# Side-chain requirements of a minibinder against a Brix domain protein

The starting design was a helical minibinder of 63 residues, which laid its first and third helices against strands and loops of the target, a probable Brix domain-containing ribosomal biogenesis protein from Methanohalophilus.

Target sequence: MLISSSRSPSPPTRTLCKYLASFFNCEYVTRGKSGLEDILYGMDAETLLIVGQYHGNPASMTFLDSEGQQQLSIWMNVVFYDKPKKSSSKDSMPSIKGSGKLAGFLADLLPEGNNNSRCSIQVADDLMSFYCNGNNLFNLKIKGFKTTDD

Starting design: MTFDEYEDAKEELEELVKNGNYEEAREFLKSLPPPDREFIVQFFDSQDDDVGKILRALLKSIQ

Folding the sequences together gives this model.
Amino acid sequence: MLISSSRSPSPPTRTLCKYLASFFNCEYVTRGKSGLEDILYGMDAETLLIVGQYHGNPASMTFLDSEGQQQLSIWMNVVFYDKPKKSSSKDSMPSIKGSGKLAGFLADLLPEGNNNSRCSIQVADDLMSFYCNGNNLFNLKIKGFKTTDD
Amino acid sequence: MTFDEYEDAKEELEELVKNGNYEEAREFLKSLPPPDREFIVQFFDSQDDDVGKILRALLKSIQ
Repeated sequence: MLISSSRSPSPPTRTLCKYLASFFNCEYVTRGKSGLEDILYGMDAETLLIVGQYHGNPASMTFLDSEGQQQLSIWMNVVFYDKPKKSSSKDSMPSIKGSGKLAGFLADLLPEGNNNSRCSIQVADDLMSFYCNGNNLFNLKIKGFKTTDD
Repeated sequence: MTFDEYEDAKEELEELVKNGNYEEAREFLKSLPPPDREFIVQFFDSQDDDVGKILRALLKSIQ
């Protein structure tokens, strides 16, 4: 998975990108003047996560496939508590926990973490909570989401 | 529409509404494919502000 943002990201938007990249142990690529097509052309990953903003605050996460098609869009506010440590290469994807509709779509979109992962995402339709080693790092207060099935 | 086109459309619509250019905003929505109109307005609905309320009303006026 590759992480990027809207053009001209605000400081908190950049912070969320860095937190997500550290949490998922993946690359954050800055937009600069690049168009989305340039990022997709150079991308070796199957999924691109774009963090969007509204009035300088993180407001969306959009998951795109390698062709740039939206697979999942999430609208949210973020609350930061603690900085993720960058994982070692032997840490896999965090485990996705929860039983709601959003949890199901995320579990299908993202590879499931192995039993060695100390990181997890607790997912409800109104809240995503990001944990490593029992420590809550940041939360997304979910305002809504849309999938390809809608 | 691409993600960048979608972001540009959101910025244009917000500016038109904030400046009171409601007919221009309505025509801009009308220029988009119907799925894209709904998707953009759903984003603004999530922001729970006056811009979103106006855009939802404009979208209903097209239908």

On binder helix 1, Phe3 rested against target Ile50 and Thr62, Asp4 and Asp8 faced arginines in the target's loops, and Glu14 reached target Tyr54 and His55. Helix 3 presented Phe39, Phe43 and Phe44 to the strands bearing target Tyr54 and Trp75. All structures and effects described here came from comparing computed models, and none was measured.

## Around target Tyr54

Glu14Asp, in binder helix 1, appeared to have no effect on predicted binding. The shorter acid still hydrogen-bonded to target Tyr54 and His55 and lay against the tyrosine, suggesting that either carboxylate could serve. Binder Phe39 lost touch with target Ser73, and binder Asp49 with Tyr54, at no evident cost. The starting design remained the running best.

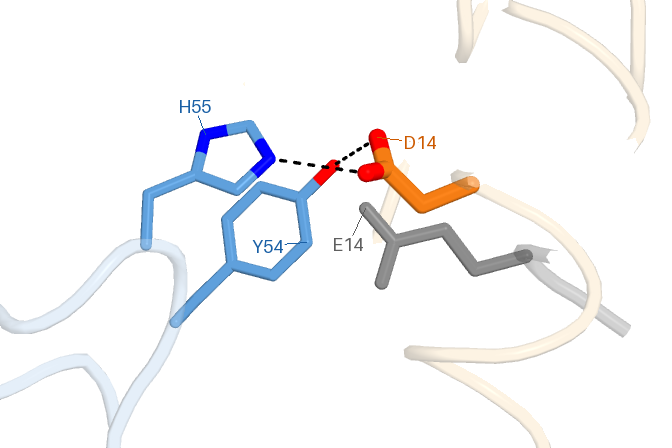
Glu14Asp, with the old side chain in gray, the new one in orange, and target Tyr54 and His55 in blue. Here and below, any dashes link polar atoms that lie close in one sampled model; the text counts only contacts that most of the models share.

The Phe43Leu variant's predicted affinity decreased sharply. From helix 3, the phenylalanine had spanned target Tyr54, Ala59 and Trp75, whereas leucine reached only Trp75. Binder Glu14 also lost its hydrogen bond to Tyr54. A broad, flat ring probably filled the space between the two target aromatics better than a smaller, branched group.

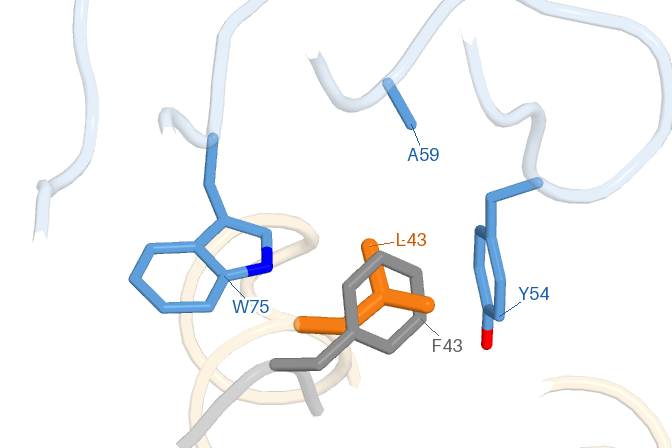
Phe43Leu beside target Tyr54, Ala59 and Trp75.

Following Gln47Val, at the end of helix 3, modelled binding was essentially unaltered. Valine kept the contact with target Tyr54 and added Trp75, while binder Asp48 replaced Asp49 as a hydrogen-bond partner of Tyr54. However, binder Phe43 parted from target Ala59, and binder Lys18 from target His55. Gains and losses may have cancelled, and the substitution was not retained.

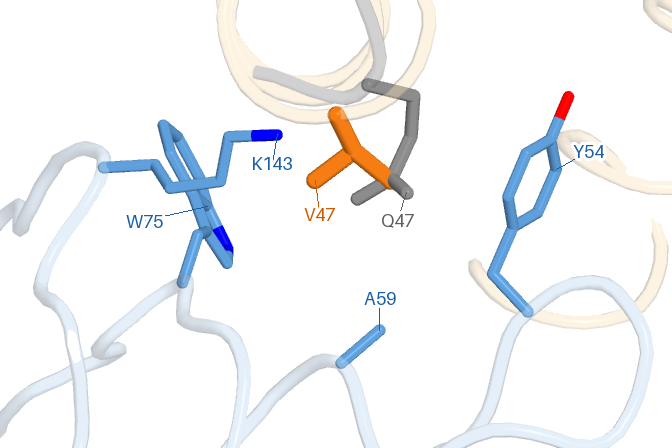
Gln47Val with target Tyr54, Ala59, Trp75 and Lys143.

## The start of helix 1 and the target's Trp75 surface

Together, Asp4Leu and Gln42Tyr pushed predicted binding steeply downward. Asp4 had formed salt bridges with target Arg7 and Arg31 and a hydrogen bond to the backbone of Leu36, while Gln42 had leaned on target Trp75. The variant could not be placed reliably on the target. Removing a charge from beside two arginines was a plausible cause, although neither substitution was tested alone.

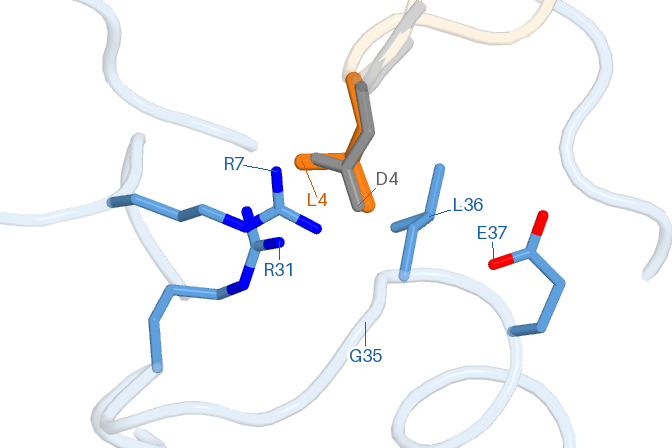
Asp4Leu, overlaid on the earlier design's pose, near target Arg7, Arg31 and Leu36.

Phe39Arg combined with Gln42Tyr, both in helix 3, appeared to impair computed binding. Phe39 had covered target Gln70, Ser73, Trp75 and Lys146, and arginine exchanged all of this for a hydrogen bond to the backbone of target Thr147. The new tyrosine lay against Trp75 and Lys146, while binder Phe43 lost target Ala59. The missing phenyl ring may have outweighed any gain, but the two effects could not be separated.

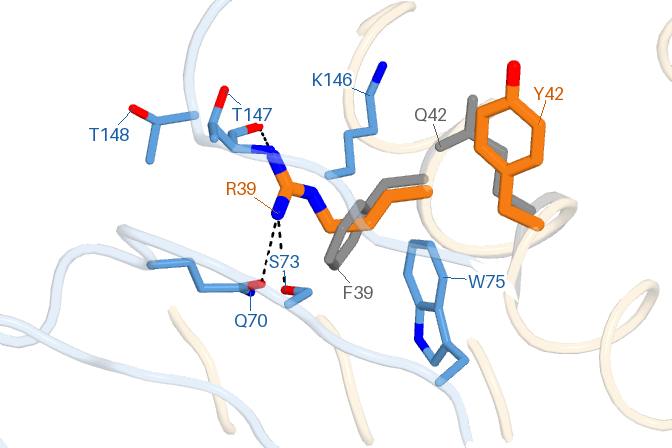
Phe39Arg and Gln42Tyr among target Gln70, Ser73, Trp75, Lys146 and Thr147.

The Phe3Leu variant's expected affinity decreased. Leucine touched the same target strand residues as phenylalanine, Ile50 and Thr62, so the contacts did not explain the decline. The larger ring may simply have covered this patch more fully.

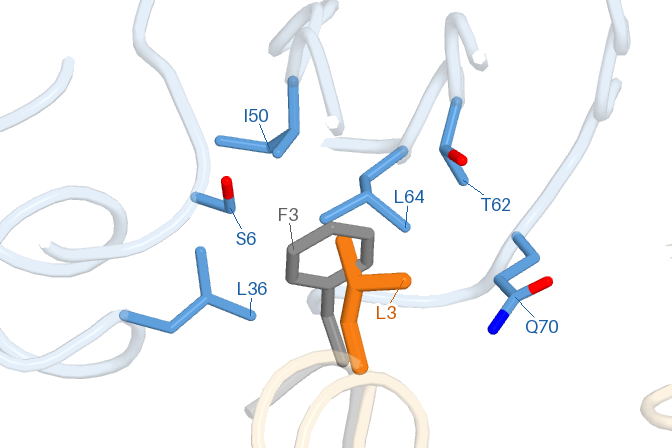
Phe3Leu with target Ile50, Thr62 and neighbouring residues.

Following Asp4Tyr and Asp8Tyr, predicted binding was greatly reduced, and no dependable arrangement of the complex emerged. The aspartates, one helical turn apart, had both paired with target Arg7, and Asp4 also with Arg31. Bulky, neutral tyrosines cannot form such salt bridges, which probably left this end of helix 1 poorly matched to the basic loops.

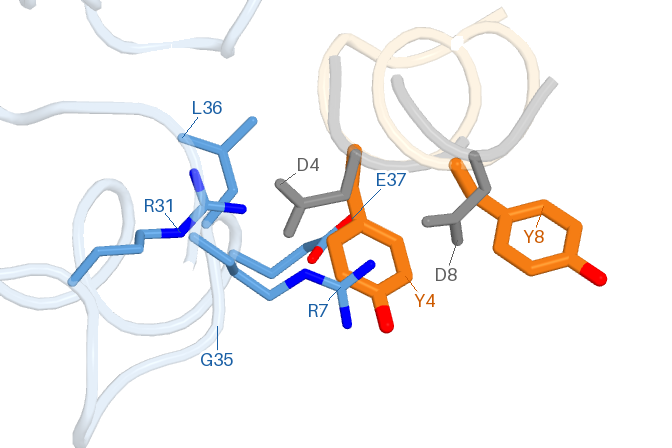
Asp4Tyr and Asp8Tyr near target Arg7, Arg31 and Leu36.

## The aromatic centre and its polar flanks

Pairing Phe43Leu with Phe44Trp moved modelled binding downward. Leucine touched target Tyr54 and Trp75 but not Ala59, while tryptophan preserved the packing against Tyr54 and added a hydrogen bond to it. Binder Glu14 and Ser46 ceased to pack against Tyr54 and Trp75, respectively. The decline was milder than with Phe43Leu alone, suggesting that the larger neighbour partly compensated for the leucine.

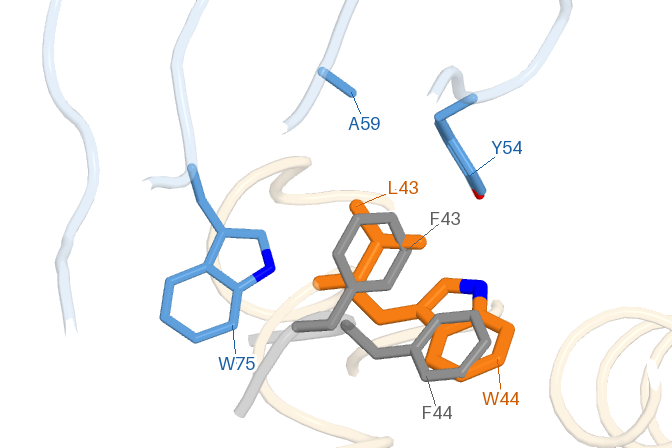
Phe43Leu and Phe44Trp beside target Tyr54, Ala59 and Trp75.

Lys18Glu with Asp50Pro appeared to leave predicted binding unchanged, and the pair was not kept. The hydrogen bond from Lys18 to target His55 dwindled to a glancing contact, while position 50, in helix 4, had no consistent target partner before or after. The lysine's hydrogen bond therefore seemed dispensable.

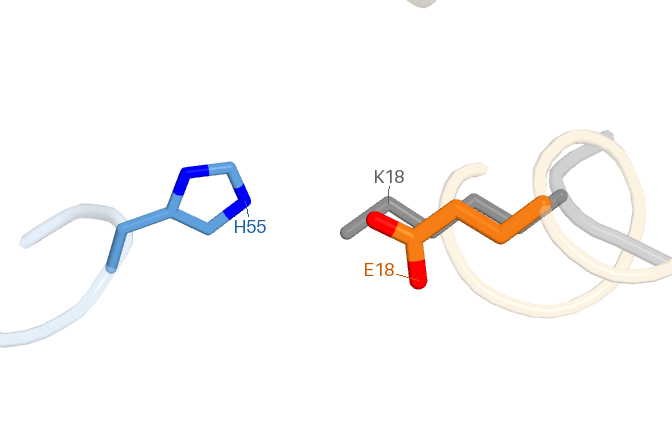
Lys18Glu and target His55.

The Gln47Lys variant's computed affinity fell markedly. Lysine lay against target Tyr54 just as glutamine had, so the contacts offered no explanation. One possibility was that a positive charge was poorly tolerated on a largely nonpolar surface near target Lys143.

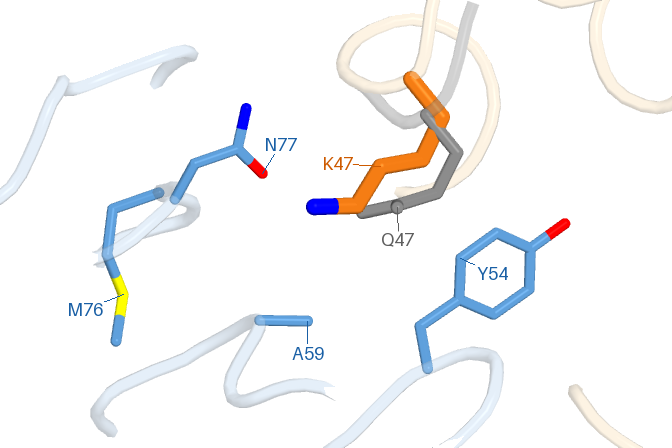
Gln47Lys with target Tyr54, Ala59, Met76 and Asn77.

Following Asp8Ala, in helix 1, predicted binding was reduced. The salt bridge to target Arg7 disappeared, and alanine found no lasting partner. Binder Asp4 also stopped packing against Arg7, and binder Glu14 lost its hydrogen bond to target Tyr54, so the cost may have included a small shift in how the helix sat.

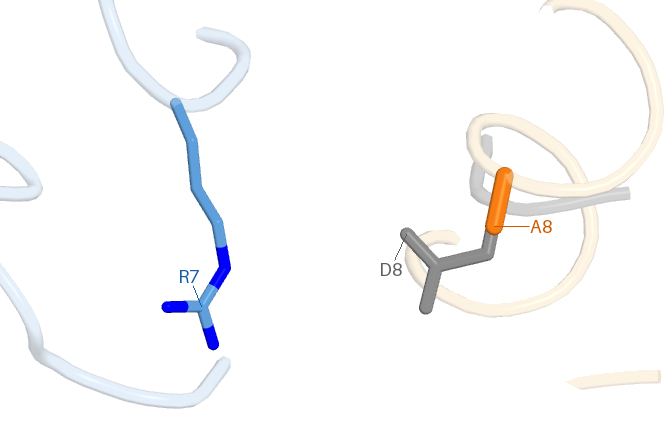
Asp8Ala and target Arg7.

Gln47Ile pushed predicted binding upward, and this variant replaced the starting design as the running best. Where glutamine had touched only target Tyr54, isoleucine also reached Trp75, Met76 and Lys143. As with valine, binder Asp48 took over from Asp49 at Tyr54, and binder Lys18 released target His55. Those shared changes could hardly account for the difference, so isoleucine's additional carbon probably supplied nonpolar reach that valine lacked, without the charge of lysine.

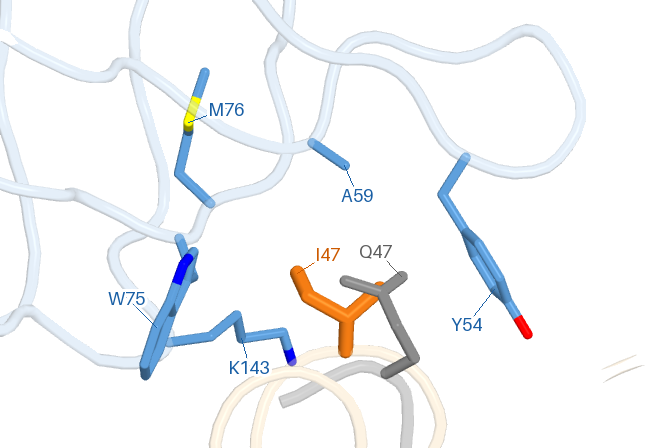
Gln47Ile among target Tyr54, Ala59, Trp75, Met76 and Lys143.

## Along the faces of helices 1 and 3

Phe44Asp, introduced into the design carrying Ile47, appeared to impair modelled binding severely. The phenylalanine had rested on target Tyr54, and with aspartate the binder's placement became uncertain. Tryptophan had earlier preserved that packing, so the position probably needed a large, mostly nonpolar group and could not accommodate a small, strongly hydrated acid.

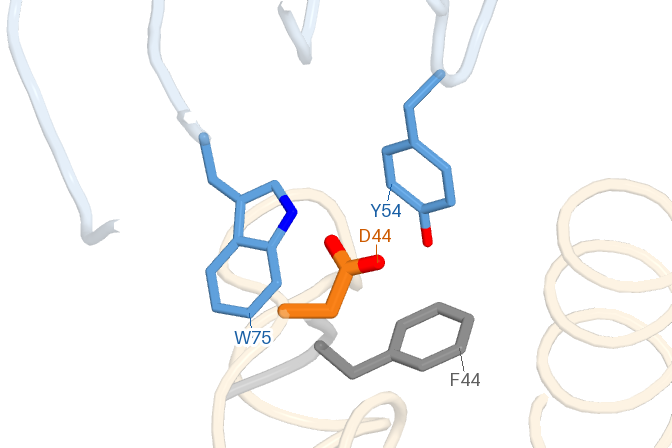
Phe44Asp, overlaid on the earlier design's pose, with target Tyr54 and Trp75.

The Phe3Val variant's predicted affinity decreased. Valine kept target Ile50 but exchanged Thr62 for Leu64, and binder Glu7 gained packing against target Ser6. Taken with the leucine result, this suggested that smaller aliphatic groups could reach the patch without matching the aromatic ring's fit.

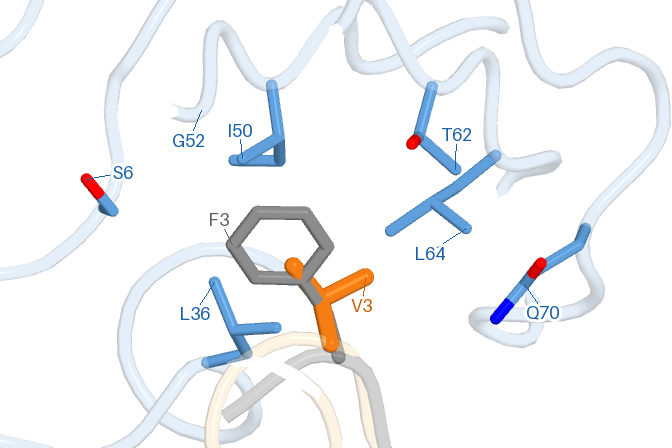
Phe3Val near target Ser6, Ile50, Thr62 and Leu64.

Following Asp4Trp and Glu14Phe, computed binding was much reduced, and the binder had no well-defined position on the target. The pair removed both the salt bridges to target Arg7 and Arg31 and the hydrogen bonds to target Tyr54 and His55. Large hydrophobic rings were presumably poor replacements for these polar links, although the share of each remained unknown.

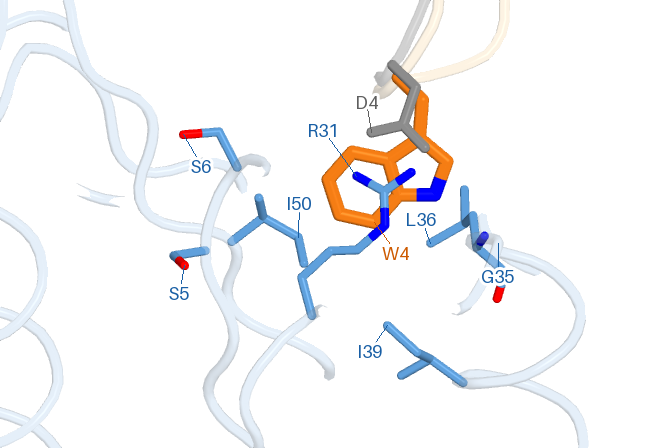
Asp4Trp with target Ser6, Arg31, Leu36 and Ile50.

Tyr6Gln in helix 1 and Ser46Ala in helix 3 together moved predicted binding upward, and both were retained. Tyr6 had only grazed target Gln70, whereas glutamine hydrogen-bonded to it. Alanine kept serine's contacts with target Trp75 and Lys143, and might have suited both the helix and the neighbouring ring better. Neither substitution could be credited individually. The gain came even though binder Asp8 lost its salt bridge to target Arg7 and binder Asp4 no longer packed against that arginine.

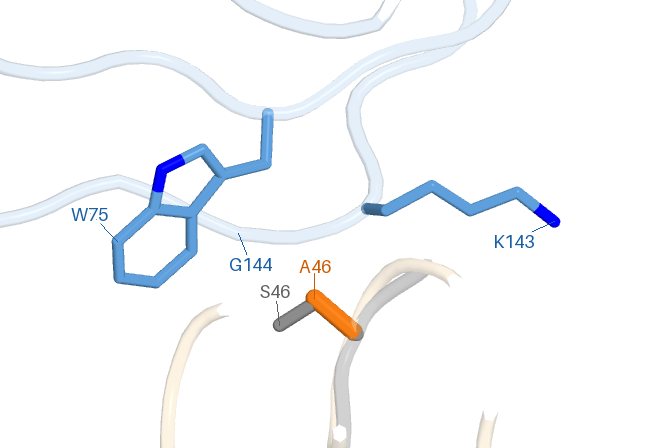
Ser46Ala beside target Trp75, Lys143 and Gly144.

## The interface as a whole

The best design overall carried Tyr6Gln, Ser46Ala and Gln47Ile. It was predicted to bind far better than the starting design, and its interface was modelled with confidence.

Final design: MTFDEQEDAKEELEELVKNGNYEEAREFLKSLPPPDREFIVQFFDAIDDDVGKILRALLKSIQ

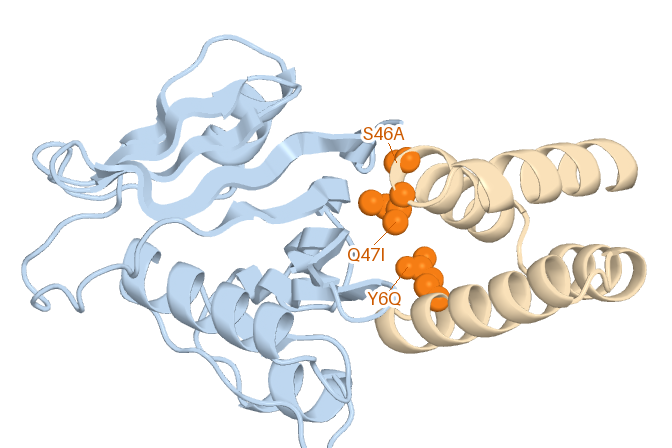
The final complex, with the target in pale blue, the binder in pale orange, and the side chains from Tyr6Gln, Ser46Ala and Gln47Ile as orange spheres.

The predictions favored a largely nonpolar face on helix 3, set against target Tyr54 and Trp75. This meant aromatic rings at binder positions 43 and 44, probably also at 39, and isoleucine at 47, with alanine accommodated at 46. On helix 1 they favored phenylalanine at position 3, over target Ile50 and Thr62, and an acid at 8, although its salt bridge did not persist in the final model. An acid at 4, facing target Arg7 and Arg31, also seemed important, but was only ever replaced alongside another residue. Either acid served at 14, glutamine at 6 offered a hydrogen bond to target Gln70, and positions 18 and 50 seemed tolerant.

The predictions disfavored smaller aliphatic groups in place of binder Phe3 or Phe43, aspartate at 44, lysine at 47, and combinations that traded the acids of helix 1 for bulky, uncharged side chains.